User: The target is chorismate mutase from Streptomyces sp. QHH-9511: MTVNIAEKTGARTDEAAALIGDARERIDALDDRIIGLIQERMAVSAVIQEARIGSGGRRVNLAREMEVLGHYRDALGKPGTSLAMTVLELCRGRV

The starting binder is: SEEEERKQRREEEIEISVLYSLFELLNDYDEAVKNGASEGIVISIAISIAIASPAVSILLKRQKLNQ

Predicted structure:
Amino acid sequence: MTVNIAEKTGARTDEAAALIGDARERIDALDDRIIGLIQERMAVSAVIQEARIGSGGRRVNLAREMEVLGHYRDALGKPGTSLAMTVLELCRGRV
Amino acid sequence: SEEEERKQRREEEIEISVLYSLFELLNDYDEAVKNGASEGIVISIAISIAIASPAVSILLKRQKLNQ
């Protein structure tokens, strides 16, 4: 019949289970947006890398990477720095 | 040449590693202070930052001026 909400949510009342279920739907939507933004950043980064290389510059710009790391660290702290490193790695890994 | 491309990628990897190590040390420092780590631990991390920061500055200057 319906899925056992207590097993999915860990909640012991129908009211708590419904709240958690609704919040999880919102979280899933946010994750889709985050993933999409990262993919867009990867595409934009590829364009920038090609322009930089084409002008005679380096594939990787350290000053820009430092700016991004600082921005994420300022906004999200220590986990934000780690997130930025991963995002930057994704953006560099494709030529 | 292919050899020159491999050398350039290795140099980029090293430069990236140095930059990222500085930020990991900055995070380690902040965490140590926040959690009340011993003075010796905090000072040790601060010394590491003092060594790493000029190395990053040199790399940034080299990239801007020579490339």

Reply: All structures and binding effects here are computed predictions, not experimental measurements.

User: Binder L26, in the first helix, rests against target R73. What does L26→F do?

Reply: The model finds binding about equally likely. Phenylalanine lies against the same arginine, so the extra bulk apparently adds little. The starting design remains the template for further replacements.

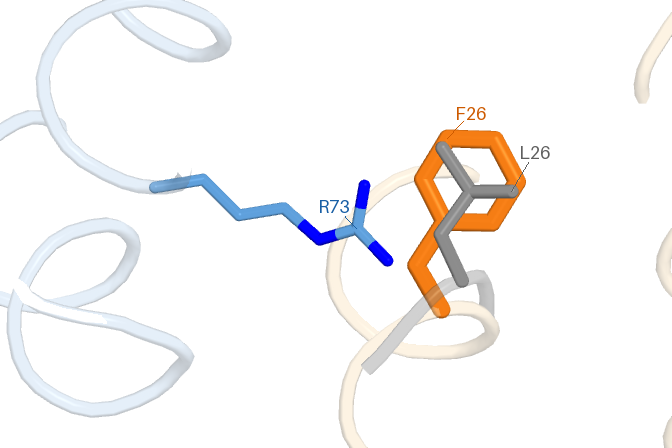
L26→F beside target R73, with the old side chain gray, the new one orange and target residues blue. Here and below, any dashes link polar atoms that lie close in one sampled model; the description keeps to bonds found in a majority of the models.

User: What about R9→E together with Q63→E?

Reply: Binder R9 sits near the like-charged target R59. Binder Q63, in the second helix, touches target N61 and L62 and hydrogen-bonds to the backbone of V60 and L62. This mutant is predicted to be more likely to bind and becomes the template. E9 makes no steady contact, while E63 bonds to the backbone of target L62 and A63. Added negative charge plausibly suits this arginine-bearing loop, though neither replacement alone can be credited.

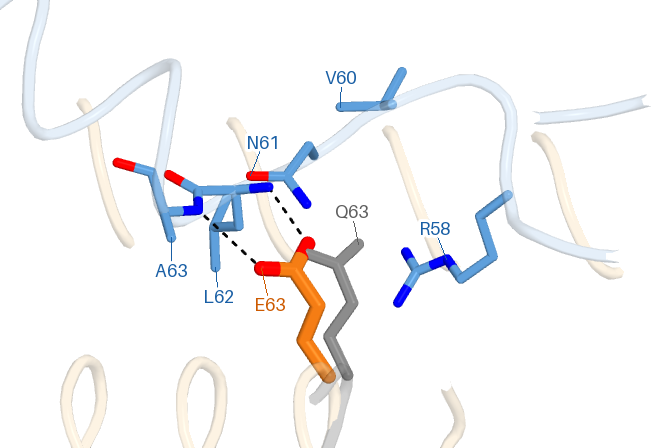
Q63→E with target R58, V60, N61, L62 and A63.

User: Binder E24 now touches target M85. How does E24→W fare?

Reply: Binding becomes far less likely, by the model, which finds no reliable way to place the binder. Tryptophan may be too bulky here.

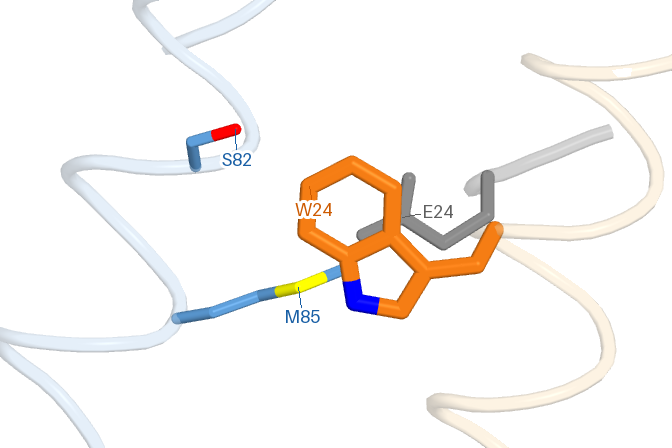
E24→W near target S82 and M85.

User: And P54→I, at a second-helix position with no steady target contact?

Reply: The model rates this mutant more likely to bind, making it the template. I54 has no steady contact either, but target R58 switches its salt bridge from binder E12 to E63. Removing proline may steady the helix, although the contacts don't establish a cause.

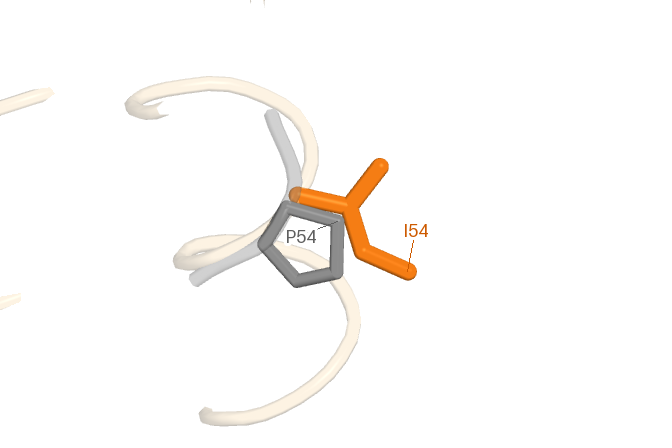
P54→I, with no target residue close enough to draw.

User: What happens with L26→D plus E63→T?

Reply: Binder L26 leans on target R73, while E63 pairs with target R58 and bonds to the loop's backbone. The mutant is much less likely to bind in the prediction. D26 forms a salt bridge with R73, but T63 only grazes R58. Losing the hold on the loop may outweigh the new bridge, though the two effects can't be separated.

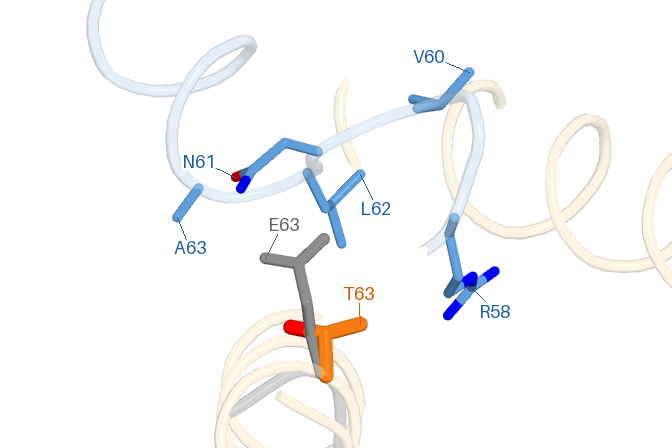
E63→T with target R58, V60, N61, L62 and A63.

User: How about E63→Q alone, at that same loop-binding glutamate?

Reply: Predicted binding is less likely. Glutamine hydrogen-bonds to the backbone of target V60 and L62 but cannot form the salt bridge, and R58 pairs with binder E12 instead. That suggests the charge at binder position 63 matters.

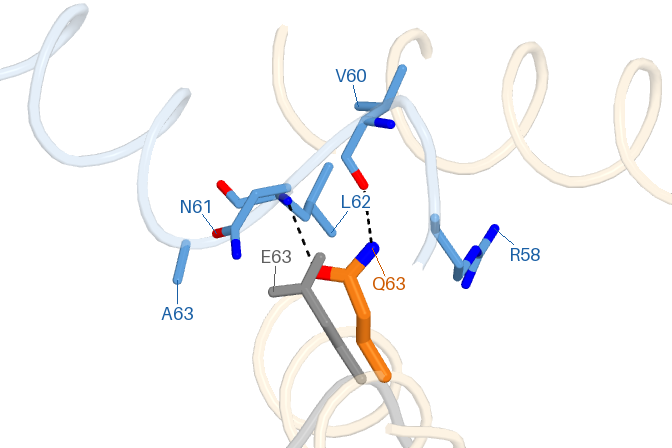
E63→Q with target R58, V60, N61, L62 and A63.

User: And E63→L?

Reply: In place of glutamate's salt bridge and backbone bonds, leucine leaves the binder far less likely to bind, by the model. It touches target R58 and L62 but offers no polar interactions, probably explaining why it costs more than glutamine.

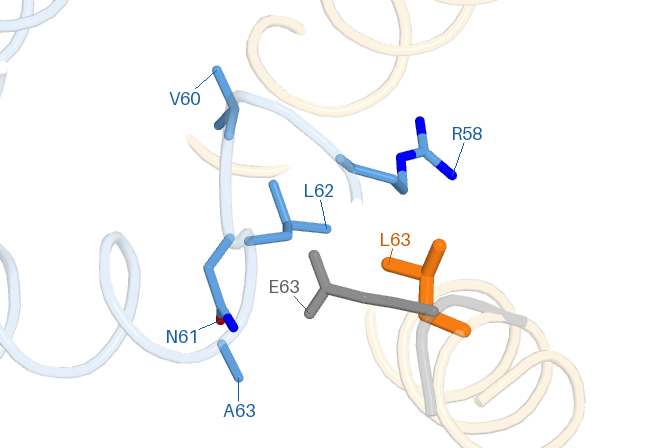
E63→L with target R58, V60, N61, L62 and A63.

User: In this template, binder E24 only brushes target M85. What does E24→T do?

Reply: The predicted likelihood of binding is essentially unchanged, so the template keeps E24. Threonine brushes M85 too. This position seems to tolerate a small side chain without needing charge.

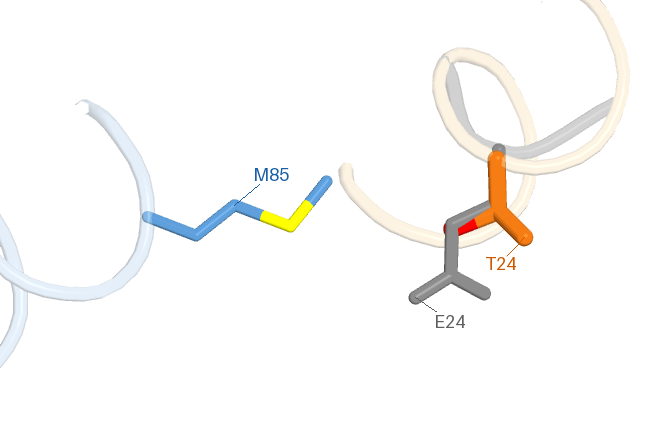
E24→T beside target M85.

User: Binder L19 nestles among target L62, E65, M66 and L69. What about L19→H?

Reply: The model makes binding much less likely and yields no trustworthy arrangement of the complex. A polar ring probably fits poorly into this largely hydrophobic patch.

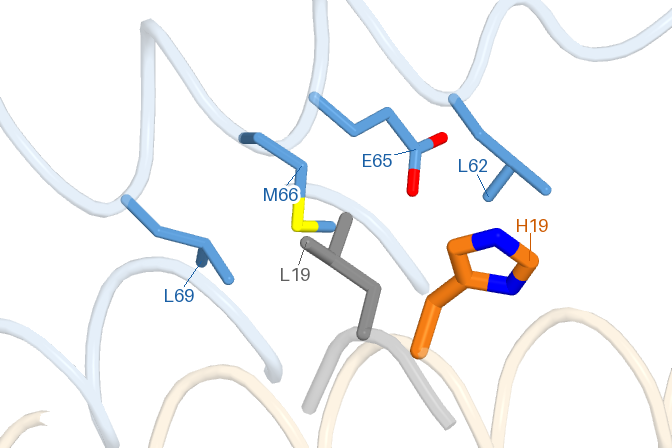
L19→H with target L62, E65, M66 and L69.

User: Binder Y20 hydrogen-bonds to target E65 and R92 and lies against L69 and M85. How does Y20→V fare?

Reply: This mutant is less likely to bind, by the model. Valine retains only the M85 contact, and the links from binder N27 to target R73 and binder E63 to target R58 also disappear. It seems too short to fill the space.

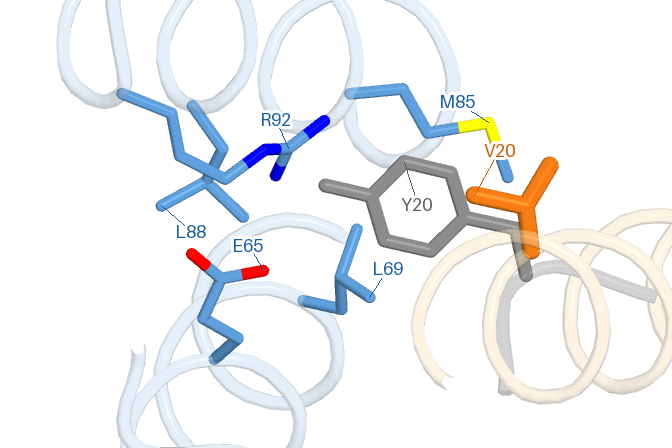
Y20→V with target E65, L69, M85, L88 and R92.

User: What if that tyrosine gets Y20→F?

Reply: Binding is about as likely as before in the model, and Y20 stays. Phenylalanine gives up both hydrogen bonds but contacts target L69, M85 and L88. The ring's packing appears to matter more than the hydroxyl.

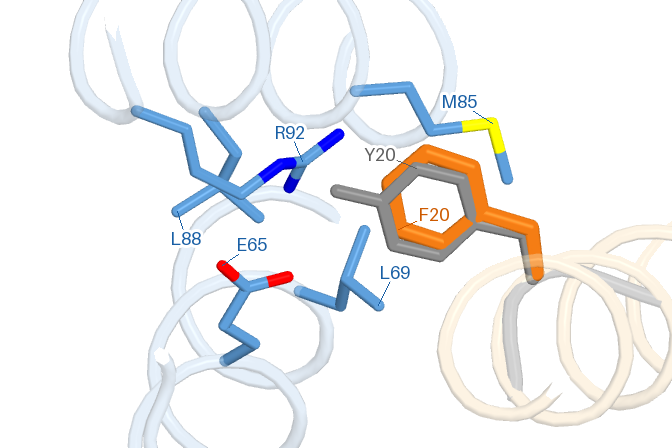
Y20→F with target E65, L69, M85, L88 and R92.

User: And Y20→I at the same site?

Reply: The model judges it less likely to bind. Like valine, isoleucine reaches only target M85, and binder N27 loses its bond to target R73. Hydrophobicity without the ring's reach seems insufficient.

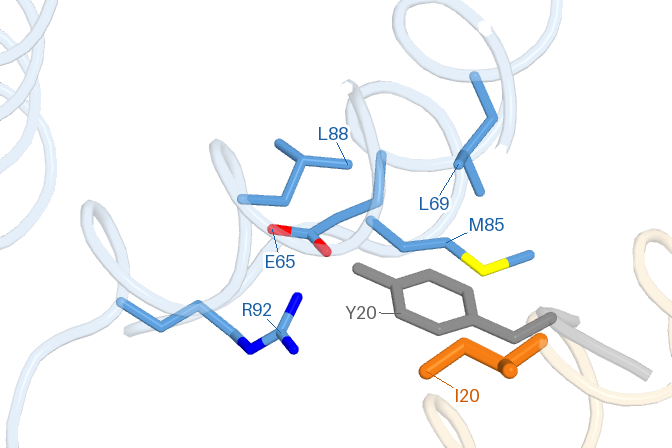
Y20→I with target E65, L69, M85, L88 and R92.

User: Binder L59, in the second helix, sits against target L62. What does L59→I do?

Reply: It makes predicted binding less likely. Isoleucine scarcely reaches L62, and binder E63 loses its salt bridge to target R58. Branching nearer the backbone may spoil the fit against the loop.

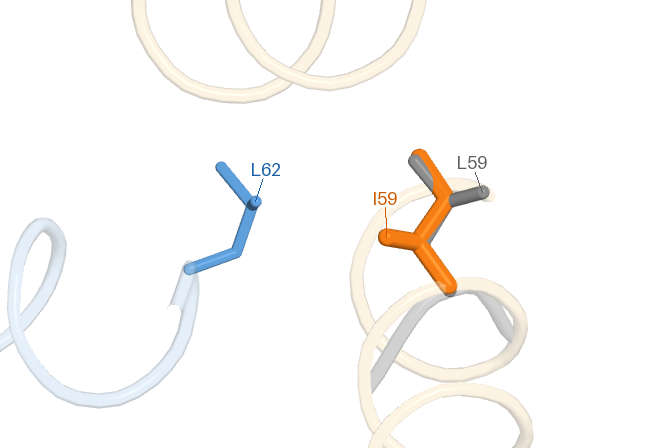
L59→I beside target L62.

User: Binder N27 hydrogen-bonds to target R73 and T81 and touches K78. How about N27→D?

Reply: By the model, this mutant is more likely to bind, and it becomes the template. Aspartate keeps the T81 bond and K78 contact while forming a salt bridge with R73. A similar shape with negative charge probably suits these basic neighbors, even though binder F23 loses touch with T81 and binder L26 with R73.

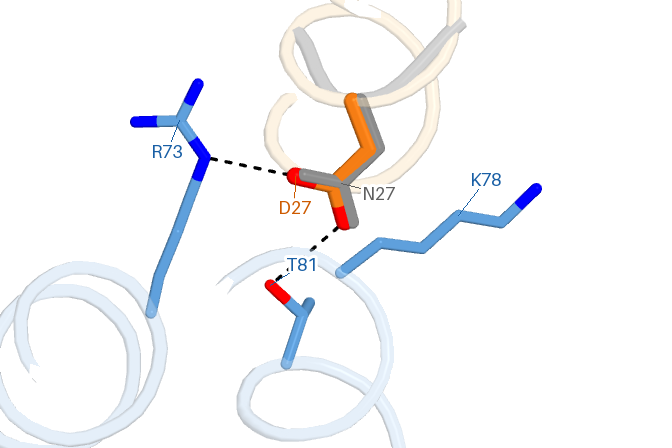
N27→D with target R73, K78 and T81.

User: What about Q8→N, where the binder's glutamine touches target R58?

Reply: The computed chance of binding holds about level, and Q8 is kept. The shorter asparagine has no steady contact, suggesting that this one is dispensable. Elsewhere, binder E31 gains a salt bridge to target K78.

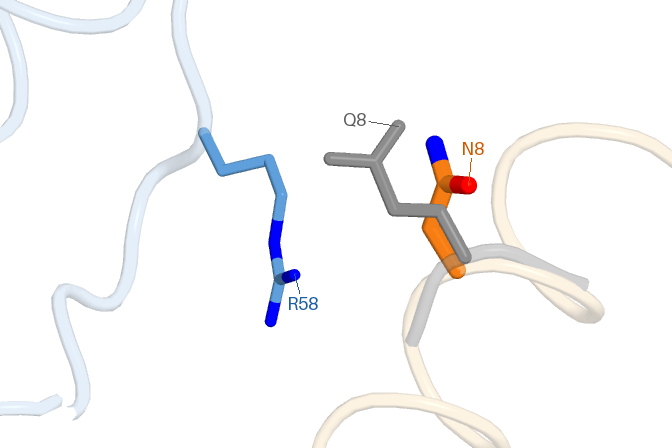
Q8→N near target R58.

User: Binder F23 lies across target M66, L69, G70 and R73. What happens with F23→M?

Reply: Binding is less likely, according to the model. Methionine contacts only L69, so a flexible chain apparently cannot cover this surface as the flat ring does.

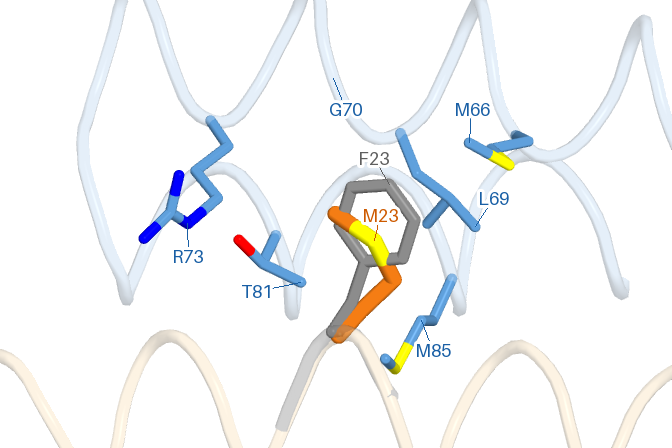
F23→M with target M66, L69, G70, R73, T81 and M85.

User: Which design comes out best overall?

Reply: The template carrying R9→E, P54→I, Q63→E and N27→D, which the model finds far more likely to bind than the start, with a confidently predicted interface: SEEEERKQEREEEIEISVLYSLFELLDDYDEAVKNGASEGIVISIAISIAIASIAVSILLKREKLNQ

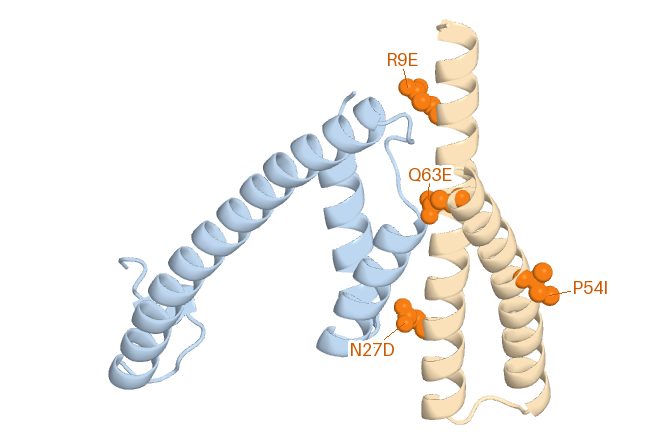
The final complex, with the target pale blue, the binder pale orange and side chains that differ from the start as orange spheres.

User: What does this target want from a binder?

Reply: The predictions favor a hydrophobic center flanked by acidic side chains. In the binder's first helix, that means leucine at 19 and aromatic rings at 20 and 23, covering the target surface around M66, L69 and M85. On one flank, binder D27 and D30 pair with target R73. On the other, binder E15 and E63 pair with target R58, and E63 also bonds to the loop's backbone. The second helix does better with leucine than isoleucine at 59, and with isoleucine than proline at 54.

The predictions argue against histidine at binder position 19, smaller nonaromatic side chains at 20 or 23, tryptophan at 24, and uncharged replacements at 63.